Designing a minibinder against ArsD

A histidine on one helix of the target meets three binder side chains at once: a leucine, a methionine and an arginine. The target is the arsenical resistance operon trans-acting repressor ArsD from Lactobacillales, and the binder is a 63-residue minibinder. All structures and outcomes here come from computation, and none from measurement.

Target sequence: MKLELFEPAMCCETGICGPSFDRELIVIANIMQQLKDHPDIEVGRYNLAQNTQAFVENQTAIQLIHKEGKKVLPITIVDGQVVKTGAYPSPEEFTSYTKVDFSQIDHEHLMSE

Starting binder: FFRFRIRRLRRRVRRARREGEDINEDLLDLLEELLEVAERQPGRRQAENIIRFVIPMLNRRRN

The predicted pose of the binder on its target:
């Protein structure tokens, strides 16, 4: 399966800013890294400013951004289908998309062990 | 080279906003922010990709 996450250049572009957002991004990075260890799962994480080519090559992302503007970001696409817009998926949503259990990811990430 | 193209696109975005063109305002905000990043970028390939993203967004017609 393939999961693609198209995210804004900066958090302020979406109006999502603050300490809880920083923690959310750490959780997302951990989930995406764990997914890379699964041979049947292909993942891509694309920042608009750093990975613009991925946006140019994805007609679905292009059309959504043209229609709705920056508020549509982040966009999550699973196997070519848009599953979420305007916010990052939760660990539960990632679990549903990938069938990999992330229900304990926040607990594990926040522990300094 | 890319700074001139970027500056021209930034003026185009500002003109679209000033003249009230039928382009999503939230999209214009996104494009302006991205073009500011591109103007400061030392990498030619990234600047080219940003230009390739921006131009269709400004030229796409309402159906």
């Amino acid at each position: 399966m393939k999961l693609e996450l198209f995210e804004p250049a900066m958090c302020c572009e979406t109006g999502i800013c603050g300490p809880s957002f920083d923690r959310e991004l750490i959780v997302i990075a951990n989930i995406m890294q764990q997914l890379k260890d699964h041979p049947d799962i292909e993942v891509g994480r694309y920042n608009l400013a750093q990975n613009t080519q991925a946006f140019v090559e994805n007609q679905t992302a292009i059309q959504l951004i043209h229609k709705e503007g920056k508020k549509v970001l982040p966009i999550t696409i699973v196997d070519g289908q848009v599953v979420k817009t305007g916010a990052y998926p939760s660990p539960e949503e990632f679990t549903s998309y990938t069938k990999v259990d992330f229900s304990q990811i926040d607990h594990e990430h926040l522990m300094s062990e | 080279f890319f700074r001139f193209r970027i500056r021209r696109l930034r003026r185009r975005v500002r003109r679209a906003r000033r003249e009230g063109e039928d382009i999503n305002e939230d999209l214009l905000d996104l494009l302006e922010e991205l073009l500011e990043v591109a103007e400061r970028q030392p990498g030619r390939r990234q600047a080219e990709n940003i230009i390739r993203f921006v131009i269709p967004m400004l030229n796409r017609r309402r159906n």

That histidine is target H66, touched by binder L27, M57 and R60. Nearby, F53 on binder helix 3 lies against target L48, T52, F55, V56, I62 and I65, while D26, L30 and E33 on binder helix 2 gather around target K70. Each round makes substitutions in the working design, the best binder so far, and is judged against it.

Round 1. Carrying D29W/N49Y/R52F, the binder is predicted to be far weaker than the working design. Originally N49 rests on target T52 and Q53, while D29 and R52 only graze target K70 and V56. The variant cannot be placed reliably. Three aromatics may be too bulky for these margins, but none can be blamed individually.

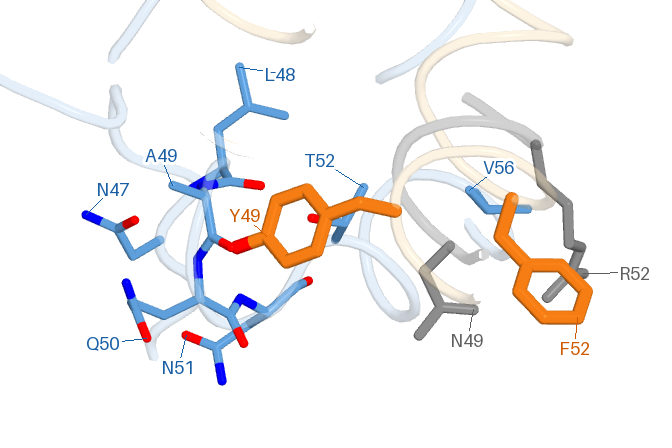
N49Y/R52F laid onto the earlier pose, with old side chains gray, new ones orange, and target residues including A49, T52 and V56 blue. Each close-up shows one of several predicted models, with close polar atoms joined by dashes; only those that persist from model to model count as bonds in the text.

Round 2. The predicted effect of E33Y/M57Q on binding is strongly negative. Binder E33 forms a salt bridge with target K70, despite the like charge of target E13 nearby, and M57 covers target I62, I65 and H66. No dependable pose emerges once the charge is removed and the methionine turns polar, and either change could be responsible.

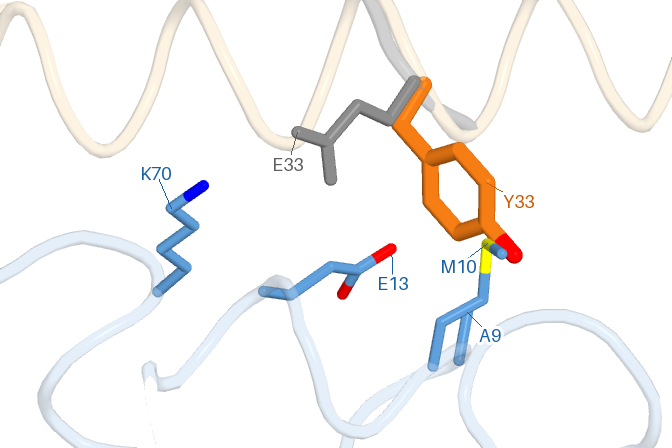
E33Y laid onto the earlier pose, beside target E13 and K70.

Round 3. For D26N/R60A, the computed verdict is an equivalent binder. D26 hydrogen-bonds to the backbone of target K70 and K71, whereas N26 holds target K70 through its own backbone. A60 still touches target H66 and adds a backbone hydrogen bond to it. Both positions stay attached, which may explain the tie, and the starting design is kept.

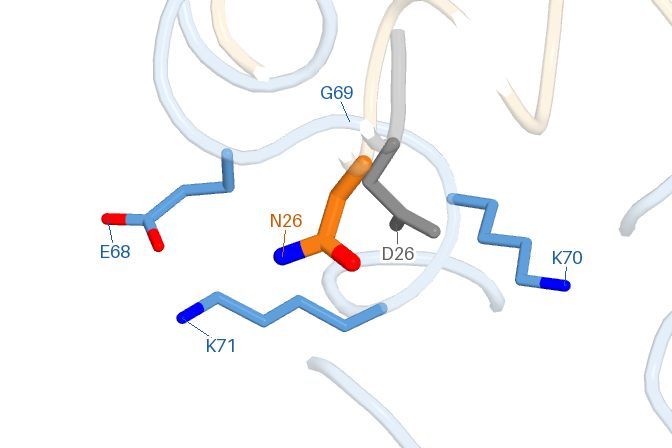
D26N beside target G69, K70 and K71.

Round 4. N24D/L27V/I50Y, placed in the working design, shifts predicted binding very unfavorably. Beforehand, loop residue N24 hydrogen-bonds to the backbone of target K67, L27 leans on target I65 and H66, and I50 meets target T52. The variant has no trustworthy pose. Aspartate lacks the amide donor, valine has less reach and tyrosine needs more room, all plausible causes.

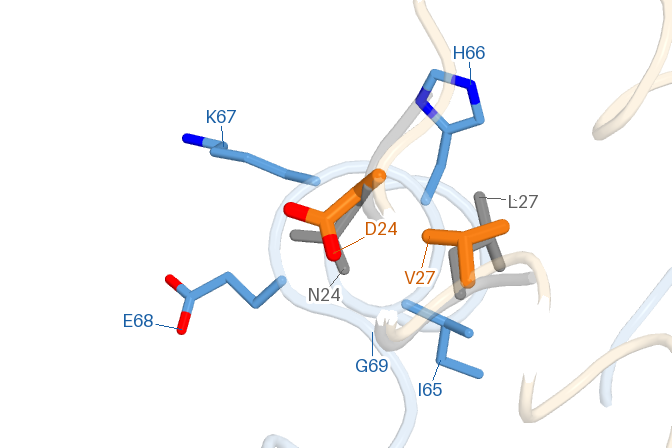
L27V/N24D near target I65, H66 and K67.

Round 5. In the model, D26E/L30Y seems to hurt binding badly. The longer E26 trades hydrogen bonds to the target backbone for a salt bridge with target K71. Y30 keeps target K70 but leaves L48 for I65 and L73, and binder L34 and Q46 lose contacts with target A49. The larger side chains may unseat helix 2.

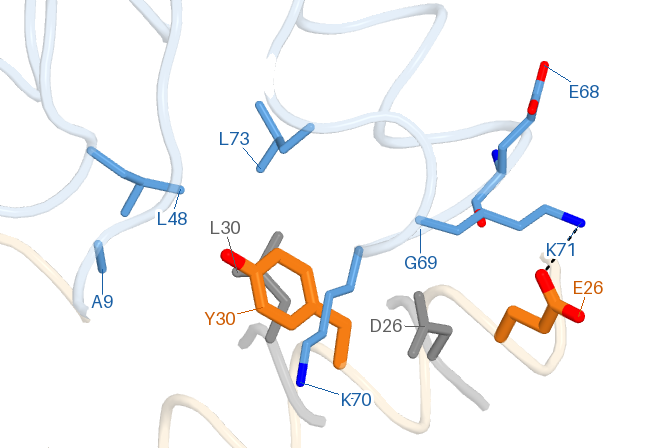
L30Y/D26E among target L48, K70, K71 and L73.

Round 6. With P56I/R60M, the binder is expected to be stronger. P56 in helix 3 has no steady contact, but I56 reaches target V56 and I62. In the following loop, M60 keeps target H66 and adds I62 and Q63. Hydrogen bonds also appear from binder R52 to target Q53 and from the M57 backbone to target H66. Wider nonpolar cover and removal of a helix-straining proline could both contribute. This variant becomes the working design.

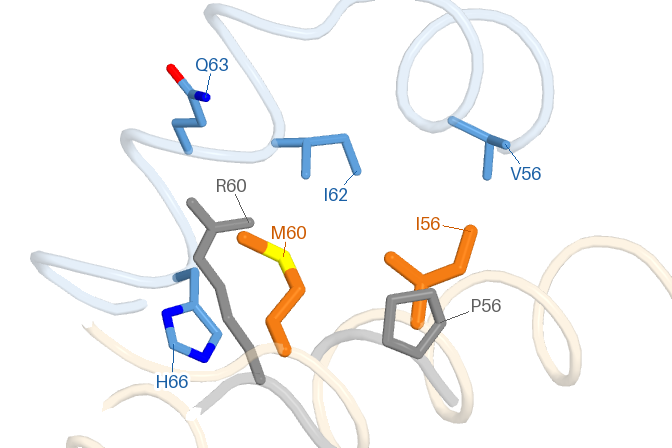
R60M/P56I with target V56, I62, Q63 and H66.

Round 7. The computed effect of D26L/R52Y/F53A on binding is sharply negative. A53 only brushes target T52 and V56, vacating the hydrophobic patch that phenylalanine covers. L26 cannot make the aspartate's hydrogen bonds to the target backbone, and Y52 loses the bond to target Q53. The missing ring is a likely cause, though it is not tested alone.

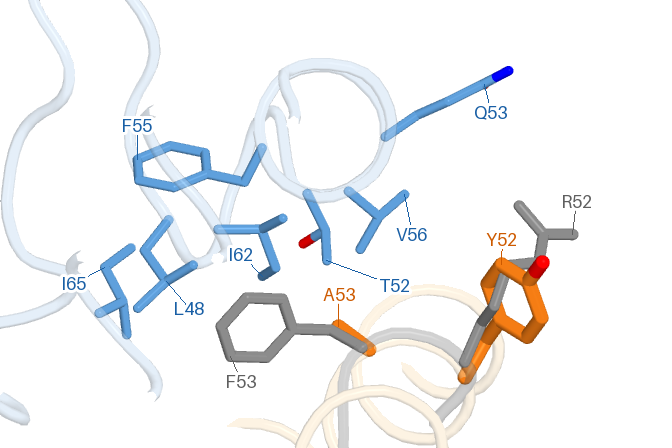
F53A/R52Y facing target L48, Q53, F55, V56 and I62.

Round 8. The D26N/N49D variant is modelled as an equivalent binder and is not adopted. N26 again replaces the aspartate's bonds with a backbone-to-backbone link to target K70. D49 sits on target T52 as the asparagine does. Both swaps alter charge while preserving shape, which appears acceptable here.

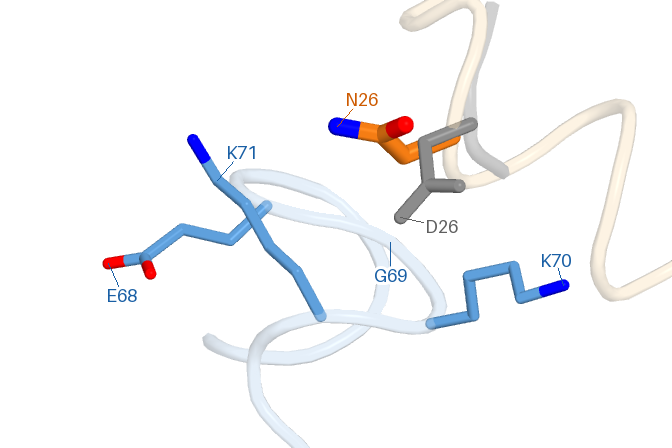
D26N alongside target E68 through K71.

Round 9. Putting Q46K/E48R/N49D into the working design shifts predicted binding favorably. On helix 3, K46 keeps a hydrogen bond to target Q50 but drops the one to the backbone of target A49. Position 48 has no steady contact before or after, and D49 loosens from target T52. These contacts do not explain the gain. All three substitutions are carried forward.

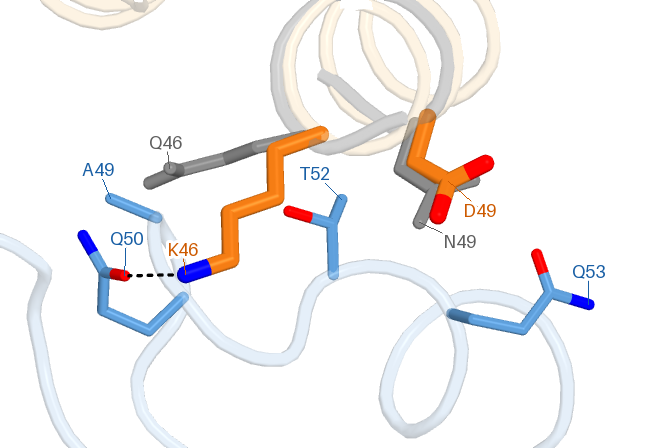
Q46K/N49D near target A49, Q50, T52 and Q53.

Round 10. L30Q/V37W/M57S appears to hurt predicted binding severely. In the working design, L30 lies on target L48 and K70, M57 lies on target I62 and H66, and V37 skims target A49. The variant finds no convincing pose. Two nonpolar contacts turn polar as a large ring arrives at the edge, and their effects cannot be separated.

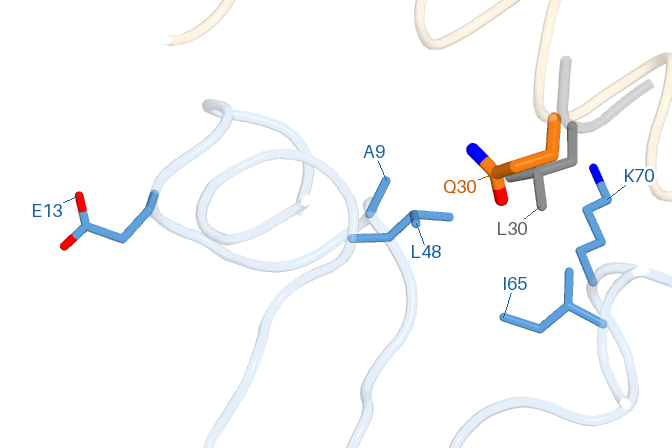
L30Q with target L48, I65 and K70.

Round 11. Carrying I23F/I50M, the binder is predicted to be no different. Loop residue I23 has no lasting contact, and F23 only grazes target H66. M50 retains the isoleucine's contact with target A49 and adds T52. The extra contacts bring no clear benefit, so the working design stands.

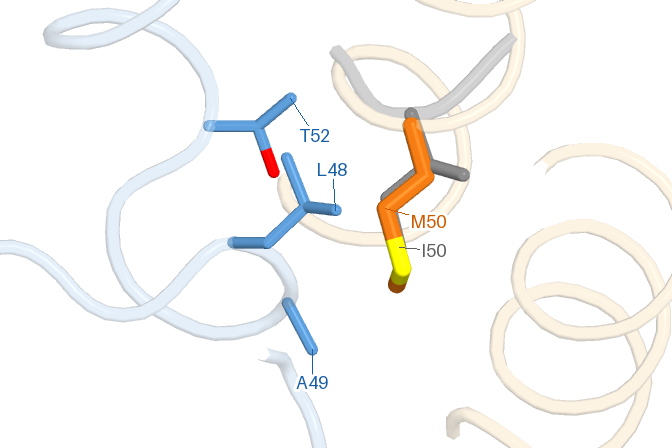
I50M beside target L48, A49 and T52.

Round 12. The expected effect of D22G/I23Y/G43S on binding is neutral. All three positions lie in binder loops without a steady hold on the target, and afterwards only Y23 brushes target H66. They probably sit too far out to matter much.

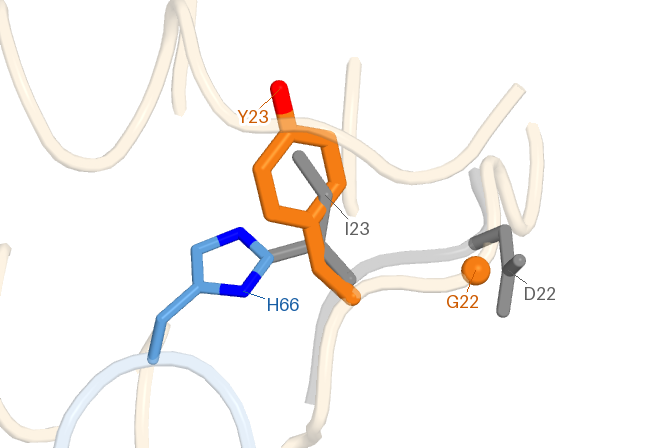
I23Y/D22G with target H66.

Round 13. On G43S/I50M, the predicted verdict is again an equivalent binder. S43 stays clear of the target, like the glycine, and M50 takes over the contact with target A49. Methionine seems an adequate nonpolar stand-in for isoleucine, but the pair is not kept.

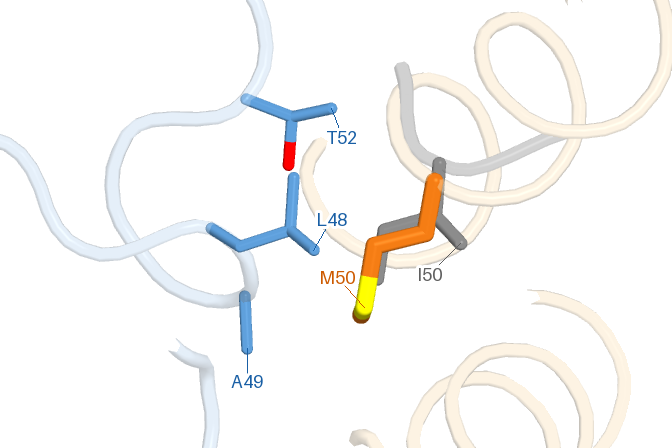
I50M near target L48, A49 and T52.

Round 14. I23F/D26N/Q41T, added to the working design, leaves computed binding about where it was. F23 skims target H66, N26 makes its backbone link to target K70, and T41 gives up the glutamine's faint touch on target A49 and Q50. Binder M60 also lets go of target Q63, suggesting that this contact is dispensable.

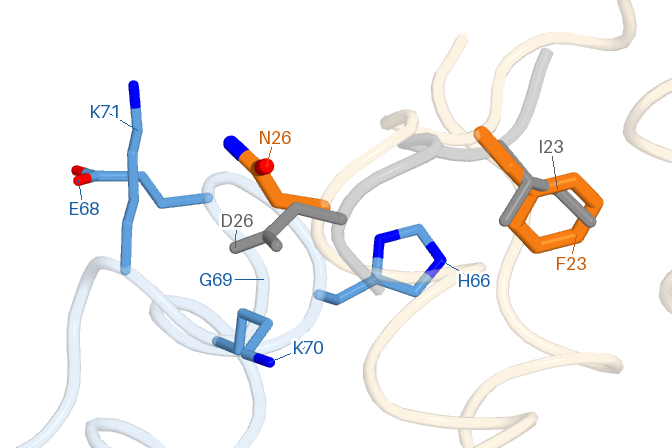
D26N/I23F with target H66, G69, K70 and K71.

Round 15. I50M/R62P seems to do nothing to modelled binding. M50 once more rests on target A49, and position 62 only grazes target H66 as either residue. Proline is presumably tolerated because it falls in the terminal loop, beyond helix 3.

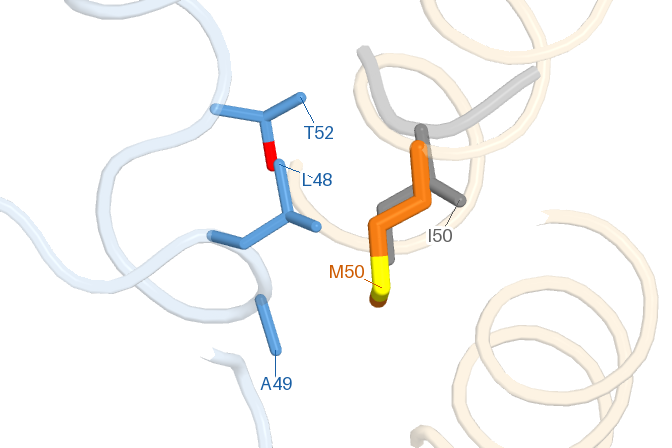
I50M shown with target L48, A49 and T52.

Round 16. With L30V/K46I, the binder is expected to be weaker. The shorter V30 still touches target K70 but no longer reaches target L48, and I46 cannot hydrogen-bond to target Q50. Binder D26, although unchanged, loses its bonds to the backbone of target K70 and K71, which hints at a shift in helix 2.

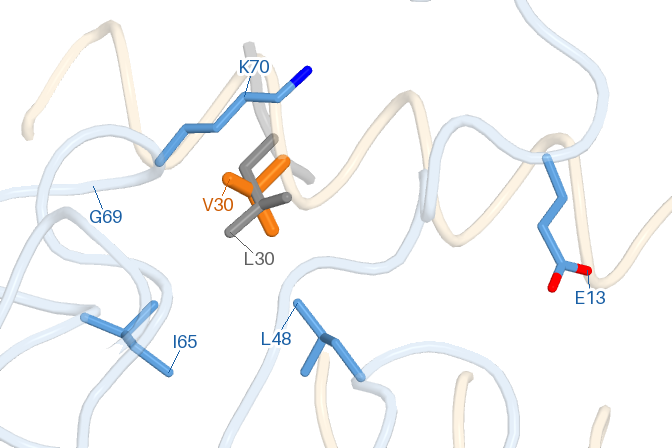
L30V among target L48, I65 and K70.

Round 17. The predicted effect of R52G/M60L on binding is neutral. G52 loses the hydrogen bond to target Q53. L60 gives up target I62 and Q63 but keeps both its packing and its backbone bond with target H66. The lost contacts therefore seem inessential, even though they appear with the gain in round 6. The working design is unchanged.

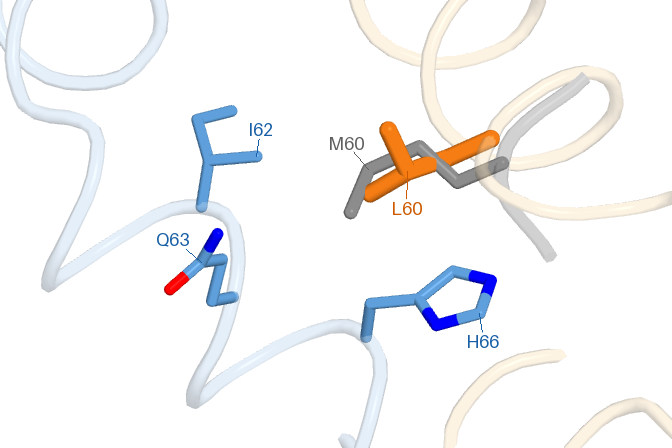
M60L beside target I62, Q63 and H66.

Round 18. N24S/I56Y, placed in the working design, shifts predicted binding unfavorably. The shorter S24 misses the hydrogen bond to the backbone of target K67, and Y56 meets target I62 instead of V56. Binder D26 slips from target G69 and K70 while gaining a salt bridge with K71. That disturbance may account for the decline, but neither substitution is isolated.

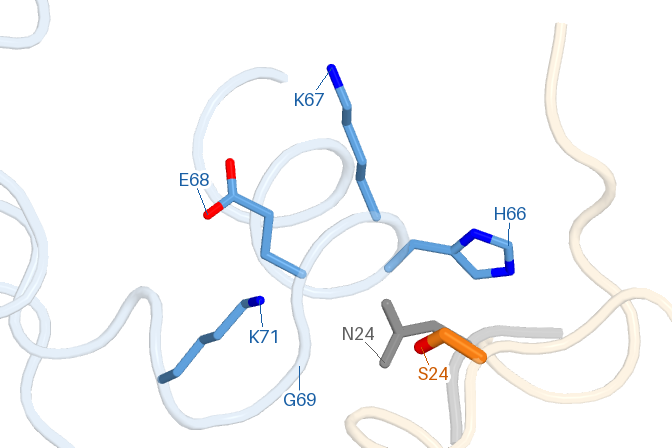
N24S near target H66, K67 and G69.

The best design overall is the one from round 9, carrying Q46K/E48R/N49D/P56I/R60M. It is predicted to bind far better than the start, and its interface is modelled with confidence.

Final binder: FFRFRIRRLRRRVRRARREGEDINEDLLDLLEELLEVAERQPGRRKARDIIRFVIIMLNMRRN

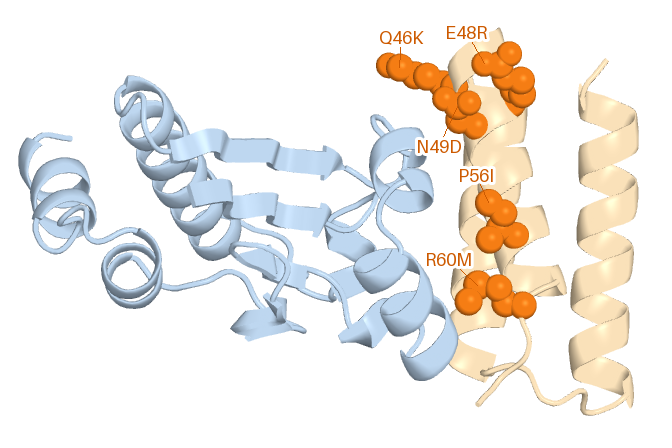
The whole final complex, with the target pale blue, the binder pale orange and the substituted side chains as orange spheres.

The predictions favor a nonpolar binder face centered on F53, whose ring covers the patch around target L48, F55, V56, I62 and I65. Around it they favor leucine at 30 reaching target L48, with L27 and M57 against target H66. Isoleucine at 56 and methionine at 60 extend this face and help as a pair, although leucine also appears to serve at 60, as does methionine at 50.

At the rim, the favored design has short polar side chains, N24 and D26, bonded to the target backbone at K67, K70 and K71, with asparagine tolerated at 26. It also pairs binder E33 with target K70 and binder K46 with target Q50. Substitutions at binder loop positions 22, 23, 41, 43 and 62 make little predicted difference. Because substitutions come in groups, the cautions are inferences: avoid shrinking F53, resizing L30, making L30 or M57 polar, crowding the helix margins with aromatics, or trading the hold on the target backbone for a salt bridge to target K71.